Scientist: Which surface of this bacterial DUF7660 domain-containing protein does our nanobody cover? Here are the sequences, each numbered sequentially rather than by an antibody scheme.

Target: MNPTLFELVNKVADETTFLNFLDALRKDKLANEEWANETIELFLDAAVEWGTASTNGLPYYEKPDNPWRRCAQILYMGKVYE

Starting nanobody: QVQLVESGGGLVQAGGSLRLSCAASGRSISTYTIGWFRQAQGKEREFVATIILRSGSTYYTNSVKGRFTISRDDATNTVYLQMNSLKPEDTAIYYCAATRVSNREVLSYAWVYDYWGQGTQVTVSS

Colleague: It covers a largely aromatic patch of helices and loops, including the target's F6, W50, Y60, Y76, M77, V80 and Y81, with acidic E49 and E82 alongside. CDR3 supplies most of the contact, joined by R54 in CDR2 and by framework residues R45 and W116. Every structure and binding effect here is a model's prediction, not an experimental finding. Each mutant is compared with the template, the best design so far.

Scientist: What does R100F+Y113V do in CDR3?

Colleague: It ranks lower. Phenylalanine keeps arginine's packing on target Y81 and E82, but cannot form its salt bridge to E49. V113 only grazes target L58. Binder E105 gains a hydrogen bond, while V112 leaves target M77 and D114 loses its bond to Y81, so the cost may be spread along the loop.

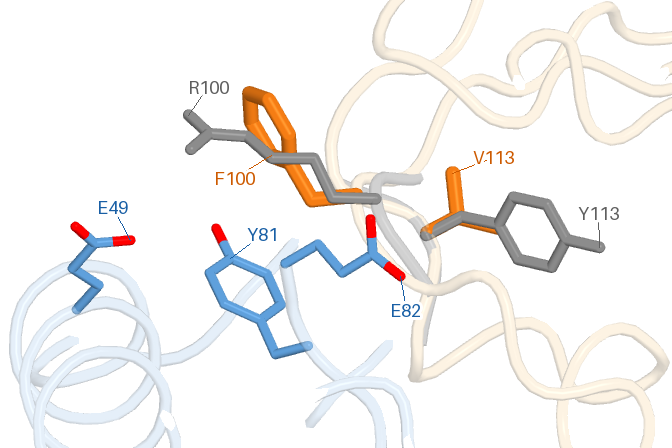
R100F+Y113V near target E49, Y81 and E82, with old side chains gray, new ones orange and target residues blue. These views use one predicted model apiece and draw its polar contacts as dashes; the text follows the consensus of the predictions, so the two can differ.

Scientist: And R54F+S102T+N103T+Y113R?

Colleague: Predicted binding is greatly reduced, with no reliable placement of the nanobody. In the template, R54 and S102 make polar bonds to target E82, and N103 rests on V80. Phenylalanine cannot pair with that acid, though any of these mutations could contribute.

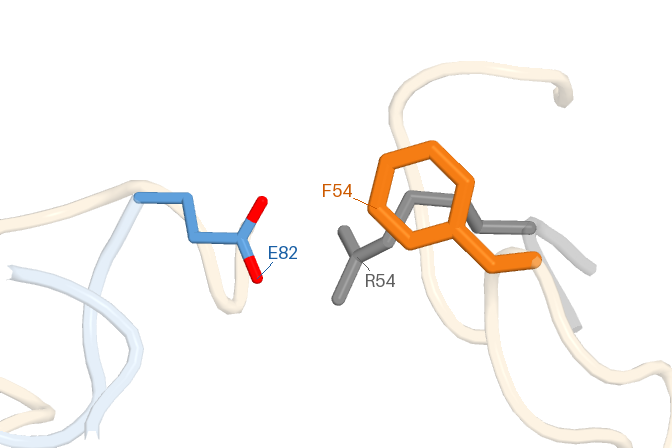
R54F beside target E82, with the mutant laid onto the template's pose.

Scientist: How about V101M+V106L?

Colleague: That is expected to hurt badly, and the pose becomes uncertain. Binder V101 sits against target V80 and Y81, and V106 against F6 and Y76. Both replacements remain hydrophobic but are longer, so these spots may have little spare room.

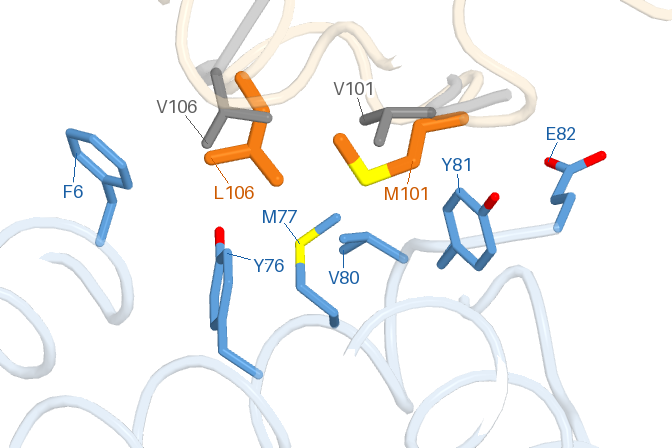
V101M+V106L with target F6, Y76, M77, V80, Y81 and E82.

Scientist: What comes of S102H+A110V?

Colleague: The pair is predicted to diminish binding. Histidine leans on target E82 without making serine's hydrogen bond. Position 110 still touches target Y60, but binder V112 slips off M77. Perhaps the added bulk unsettles the loop.

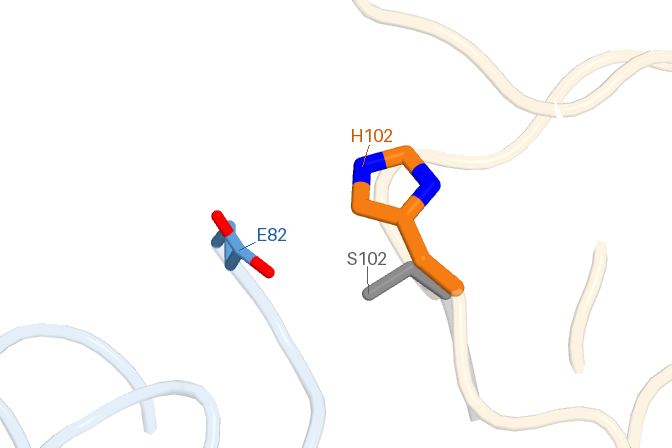
S102H next to target E82.

Scientist: What about R100I+S102M?

Colleague: It ranks far lower, without a trustworthy pose. Neither hydrophobic side chain can reproduce the template's polar bonds, from R100 to target E49 and from S102 to E82. That plausibly makes a poor match for this acidic edge.

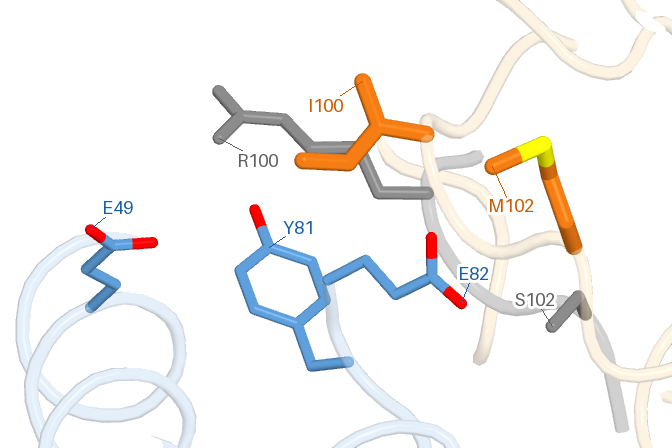
R100I+S102M near target E49, Y81 and E82.

Scientist: How does R54S+A110V+Y113D+D114S fare?

Colleague: Predicted binding is sharply reduced, and no convincing complex emerges. The mutations remove R54's charge opposite target E82, enlarge A110 against Y60 and shorten D114, which bonds to Y81. Binder Y113 has no stable contact to lose. I can't separate their effects.

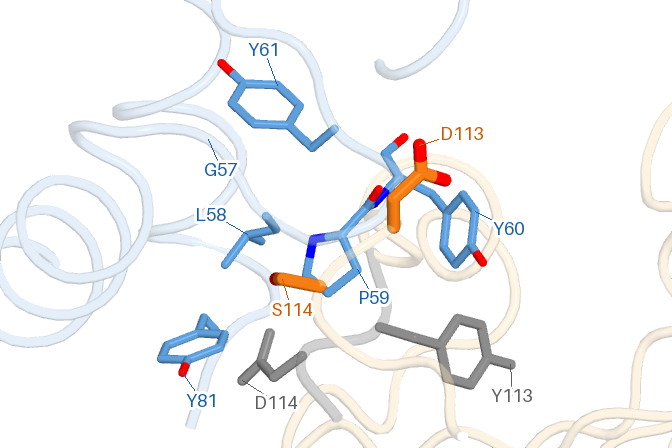
D114S+Y113D laid onto the template's pose, with target G57, L58, P59, Y60, Y61 and Y81.

Scientist: And N103L+Y109I?

Colleague: This is expected to help, and it becomes the template. Asparagine touches only target V80, whereas leucine also reaches E34, W35, A36 and K79. Isoleucine keeps tyrosine's contact with F6, and binder E105 gains a salt bridge to K79. Leucine's wider nonpolar packing is a plausible reason, although the mutations arrive together.

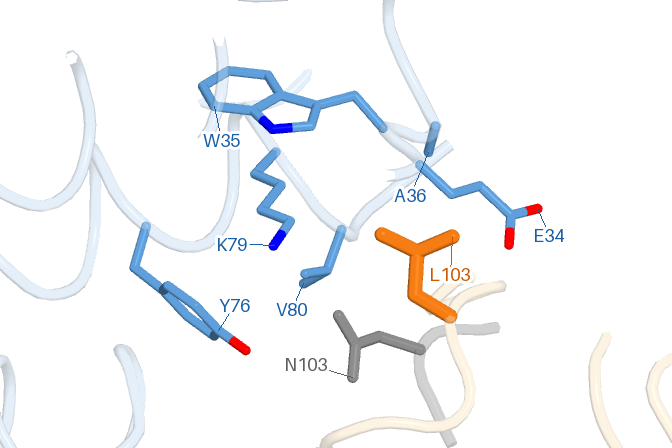
N103L among target E34, W35, A36, Y76, K79 and V80.

Scientist: From there, what does S102L+L103W+A110S+V112S do?

Colleague: It is predicted to diminish binding severely, leaving the docking unresolved. Tryptophan may be too large for leucine's place by target W35 and V80, and position 102 also grows beside E82. The serines put polar groups where A110 and V112 meet target Y60 and M77.

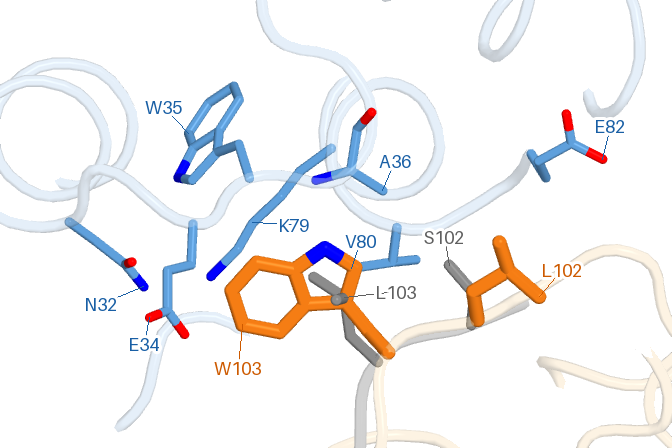
L103W+S102L with target N32, E34, W35, A36, K79, V80 and E82.

Scientist: What about S102I+Y113M?

Colleague: That ranks lower. Isoleucine retains serine's backbone bond to target V80 and its packing on E82, and adds A36. Methionine, like tyrosine, only brushes target L58 and P59. Binder V106 even gains contact with V80, so the contacts don't explain the drop.

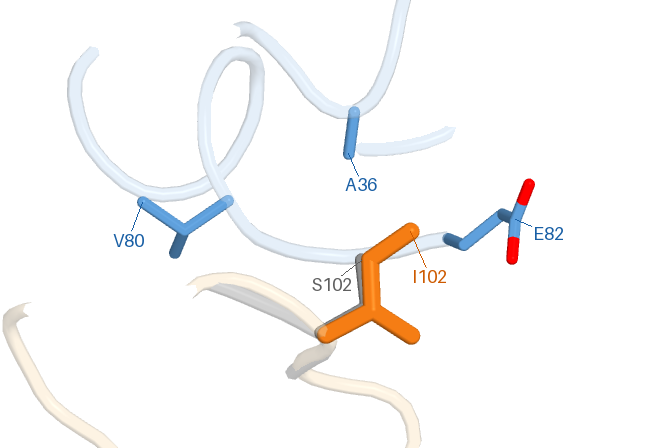
S102I beside target A36, V80 and E82.

Scientist: And R100N+L103M+I109L+A110V?

Colleague: The combination is expected to hurt a great deal, and its pose is unreliable. Asparagine lacks the reach and charge that R100 presents to target E49. The other mutations reshape hydrophobic contacts around target V80, F6 and Y60, so no single cause stands out.

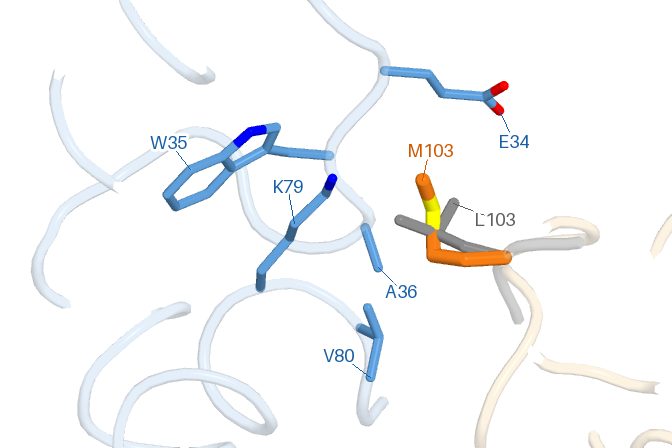
L103M among target E34, W35, A36, K79 and V80.

Scientist: What happens with R54L+L103I?

Colleague: Predicted binding is reduced. Leucine at 54 gives up the salt bridge to target E82 and finds no lasting contact in its place. Isoleucine at 103 keeps most of leucine's neighbors but misses target K79. The lost charge pair seems the likelier cost, though neither mutation appears alone.

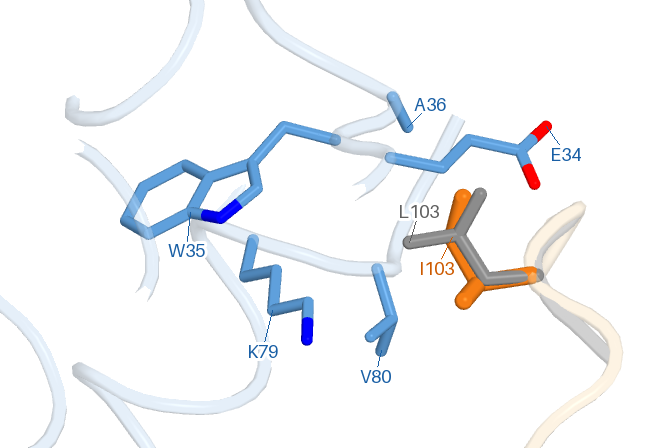
L103I with target E34, W35, A36, K79 and V80.

Scientist: How about E105D+V112A?

Colleague: It ranks much lower. Aspartate preserves the salt bridge to target K79 but loses glutamate's hydrogen bond to Y76. Alanine no longer reaches M77 as valine does. Binder D114 gains packing on target Y81, which apparently cannot make up for the shorter side chains.

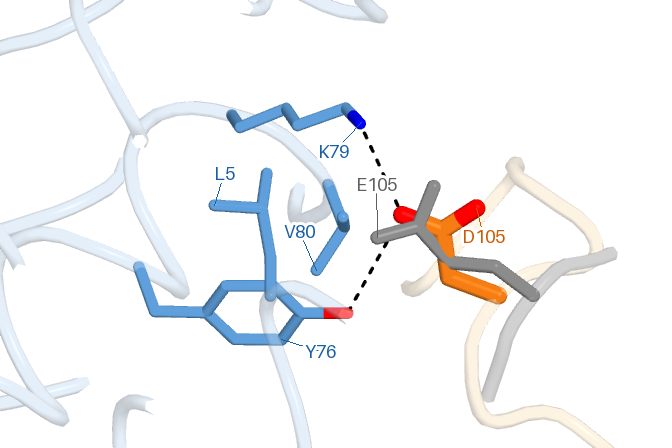
E105D near target L5, Y76, K79 and V80.

Scientist: And I109R+W111K?

Colleague: They are predicted to diminish binding greatly, with no dependable pose. Binder W111 nestles among target F6, W50, Y60 and Y61, and I109 also covers F6. Flexible, charged side chains are probably poor substitutes on such an aromatic surface.

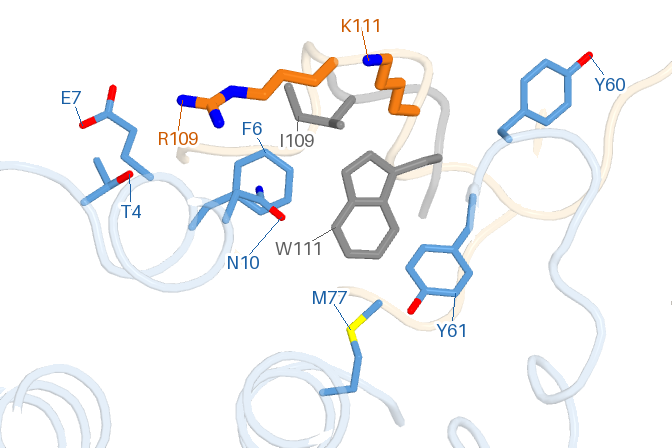
W111K+I109R with target T4, F6, E7, N10, Y60, Y61 and M77.

Scientist: What does R100P+S102R+L103P+E105Q give?

Colleague: Predicted binding is heavily reduced, and the nanobody has no settled position. In the template, the backbone at 100 and 102 bonds to target E82 and V80. Prolines restrict the backbone and lack its amide hydrogen, so they may distort this stretch. The charges that pair with target E49 and K79 also disappear.

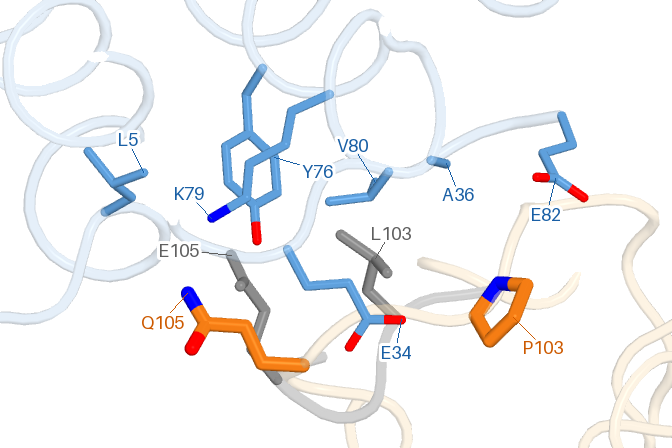
L103P+E105Q laid onto the template's pose, with target L5, E34, A36, Y76, K79, V80 and E82.

Scientist: And R54Y+S102L+A110G+D114V?

Colleague: This mutant ranks far lower, and its placement is in doubt. Tyrosine cannot replace R54's salt bridge to target E82, leucine adds bulk near that same acid, and glycine removes the methyl group resting on Y60. Binder D114 makes only glancing contact in this template, so its role is unclear.

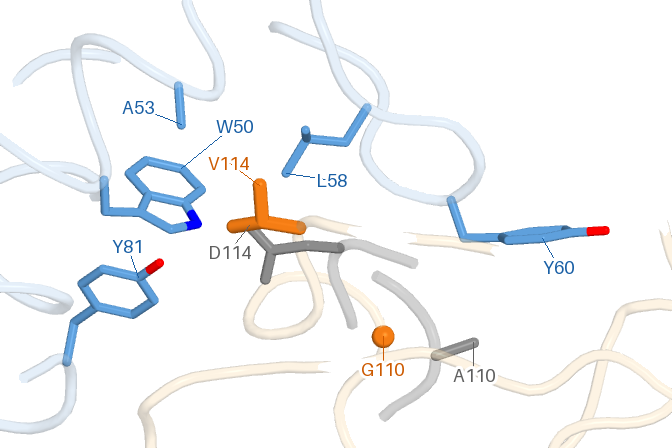
D114V+A110G near target W50, A53, L58, Y60 and Y81.

Scientist: What about R104K+I109Y?

Colleague: Predicted binding is improved, and this becomes the template. Neither arginine nor lysine at 104 holds a steady contact, and the restored tyrosine lies on target F6 as isoleucine does. The pose shifts, however. Binder W111 gains packing on target V9 and a hydrogen bond to N10, while V112 reaches F6. Meanwhile, binder R45 loses its bond to target Y60, R100 its salt bridge to E49, and S102 its backbone bond to V80. Better seating around F6 may outweigh those losses.

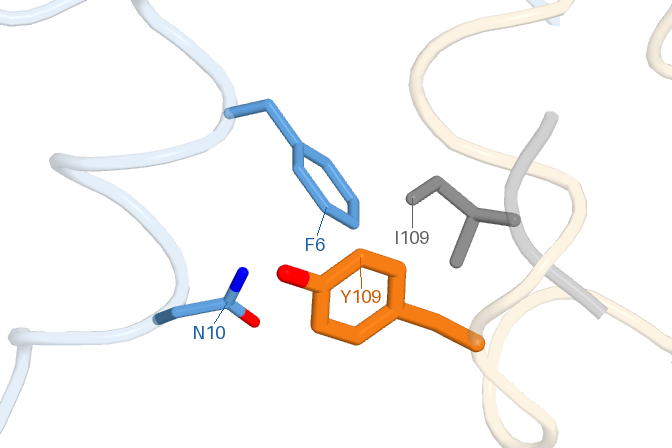
I109Y beside target F6 and N10.

Scientist: How does I34V+V101T compare?

Colleague: Predicted binding is essentially unchanged, so the template stays. Binder position 34, in CDR1, has no stable target contact either way. Threonine at 101 keeps valine's packing on target V80 and adds a hydrogen bond to its backbone, but gives up M77 and Y81. Binder R100 regains its salt bridge to E49. The gains and losses seem to cancel.

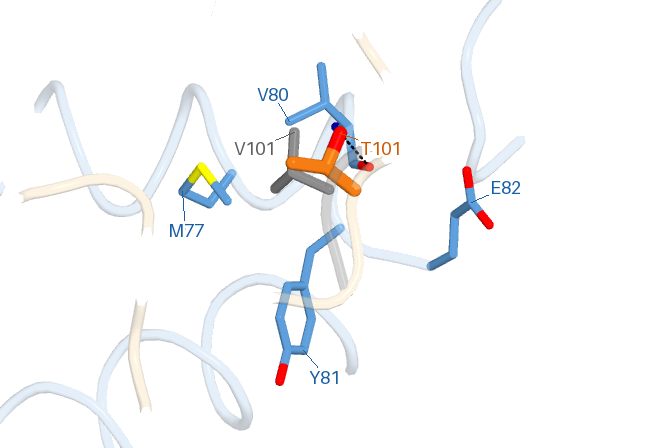
V101T with target M77, V80, Y81 and E82.

Scientist: And R100K+V106G+Y109D+D114R?

Colleague: That is expected to hurt. Lysine keeps most of R100's contacts and aspartate still meets target F6, but glycine nearly abandons F6 and Y76. Arginine at 114 touches target A53 and L58, losing aspartate's packing on W50, S54 and Y81 and its hydrogen bond to Y81. The pose moves, and W111 leaves target V9 and N10. New contacts from binder R54 and S102 apparently don't compensate.

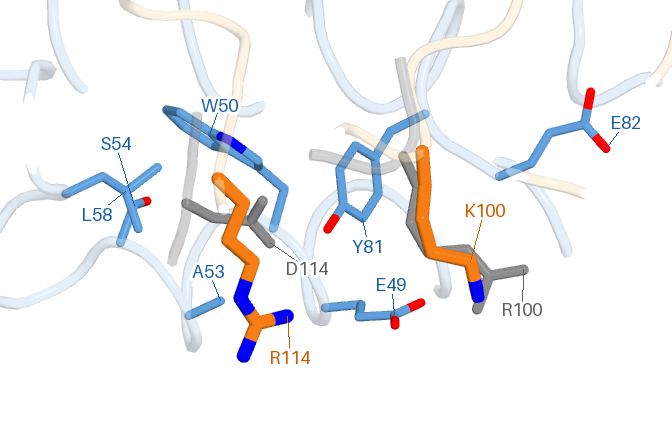
D114R+R100K with target E49, W50, A53, S54, L58, Y81 and E82.

Scientist: What comes of I34V+I52T+V101T+V106T?

Colleague: It is predicted to boost binding and becomes the template. T101 again bonds to the backbone of target V80, and T106, similar in shape to valine, stays on F6 and Y76. Binder E105 gains packing on F6, while S102 loses a hydrogen bond to E82. Binder positions 34 and 52, the latter in CDR2, have no stable target contact before or after. Since I34V+V101T alone is neutral, the gain seems to need I52T, V106T or both, though the contacts don't show why.

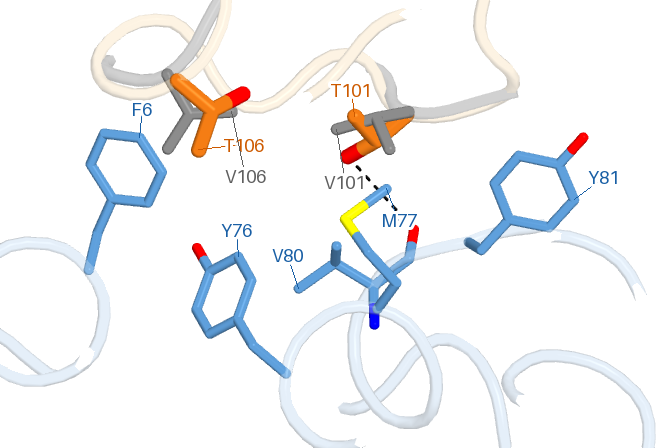
V101T+V106T among target F6, Y76, M77, V80 and Y81.

Scientist: Which design is best overall?

Colleague: That one, which carries I34V+I52T+V101T+N103L+R104K+V106T relative to the start, with Y109 restored. It ranks far higher than the starting nanobody, and its predicted interface is confident.

Final nanobody: QVQLVESGGGLVQAGGSLRLSCAASGRSISTYTVGWFRQAQGKEREFVATITLRSGSTYYTNSVKGRFTISRDDATNTVYLQMNSLKPEDTAIYYCAATRTSLKETLSYAWVYDYWGQGTQVTVSS

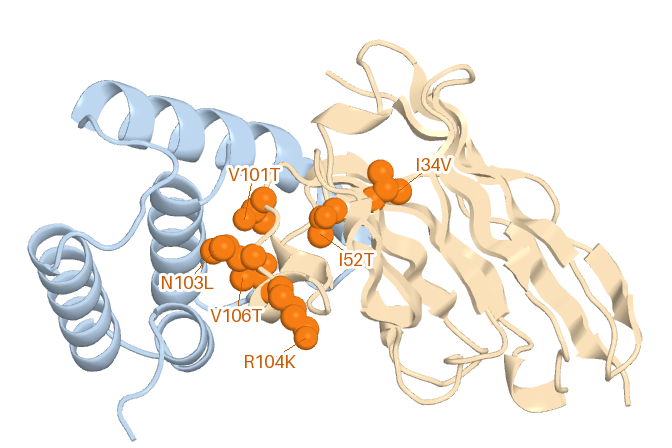
The final complex, with the target pale blue, the binder pale orange and side chains that differ from the start as orange spheres.

Scientist: So what does this target want from a binder?

Colleague: The predictions favor a CDR3 that covers the aromatic patch closely. Tryptophan at 111 packs on target F6, V9, W50, Q73 and M77 and bonds to N10. Binder E105, T106, Y109 and V112 surround F6, and D114 fits against W50, A53 and S54 while bonding to Y81. Framework residues R45, Y95 and W116 engage target Y60.

Around target V80, Y81 and E82, they favor arginine at 54 for its salt bridge, arginine at 100 with its packing and backbone bond, compact threonine or valine at 101, serine at 102 and leucine at 103. The salt bridge to target E49 appears dispensable.

They disfavor losing either arginine, enlarging 101 or 102, shrinking 112, replacing W111 with a charged residue, and putting prolines into this loop. Those warnings all come from combined mutations, so they are firmer for the combinations than for any one position.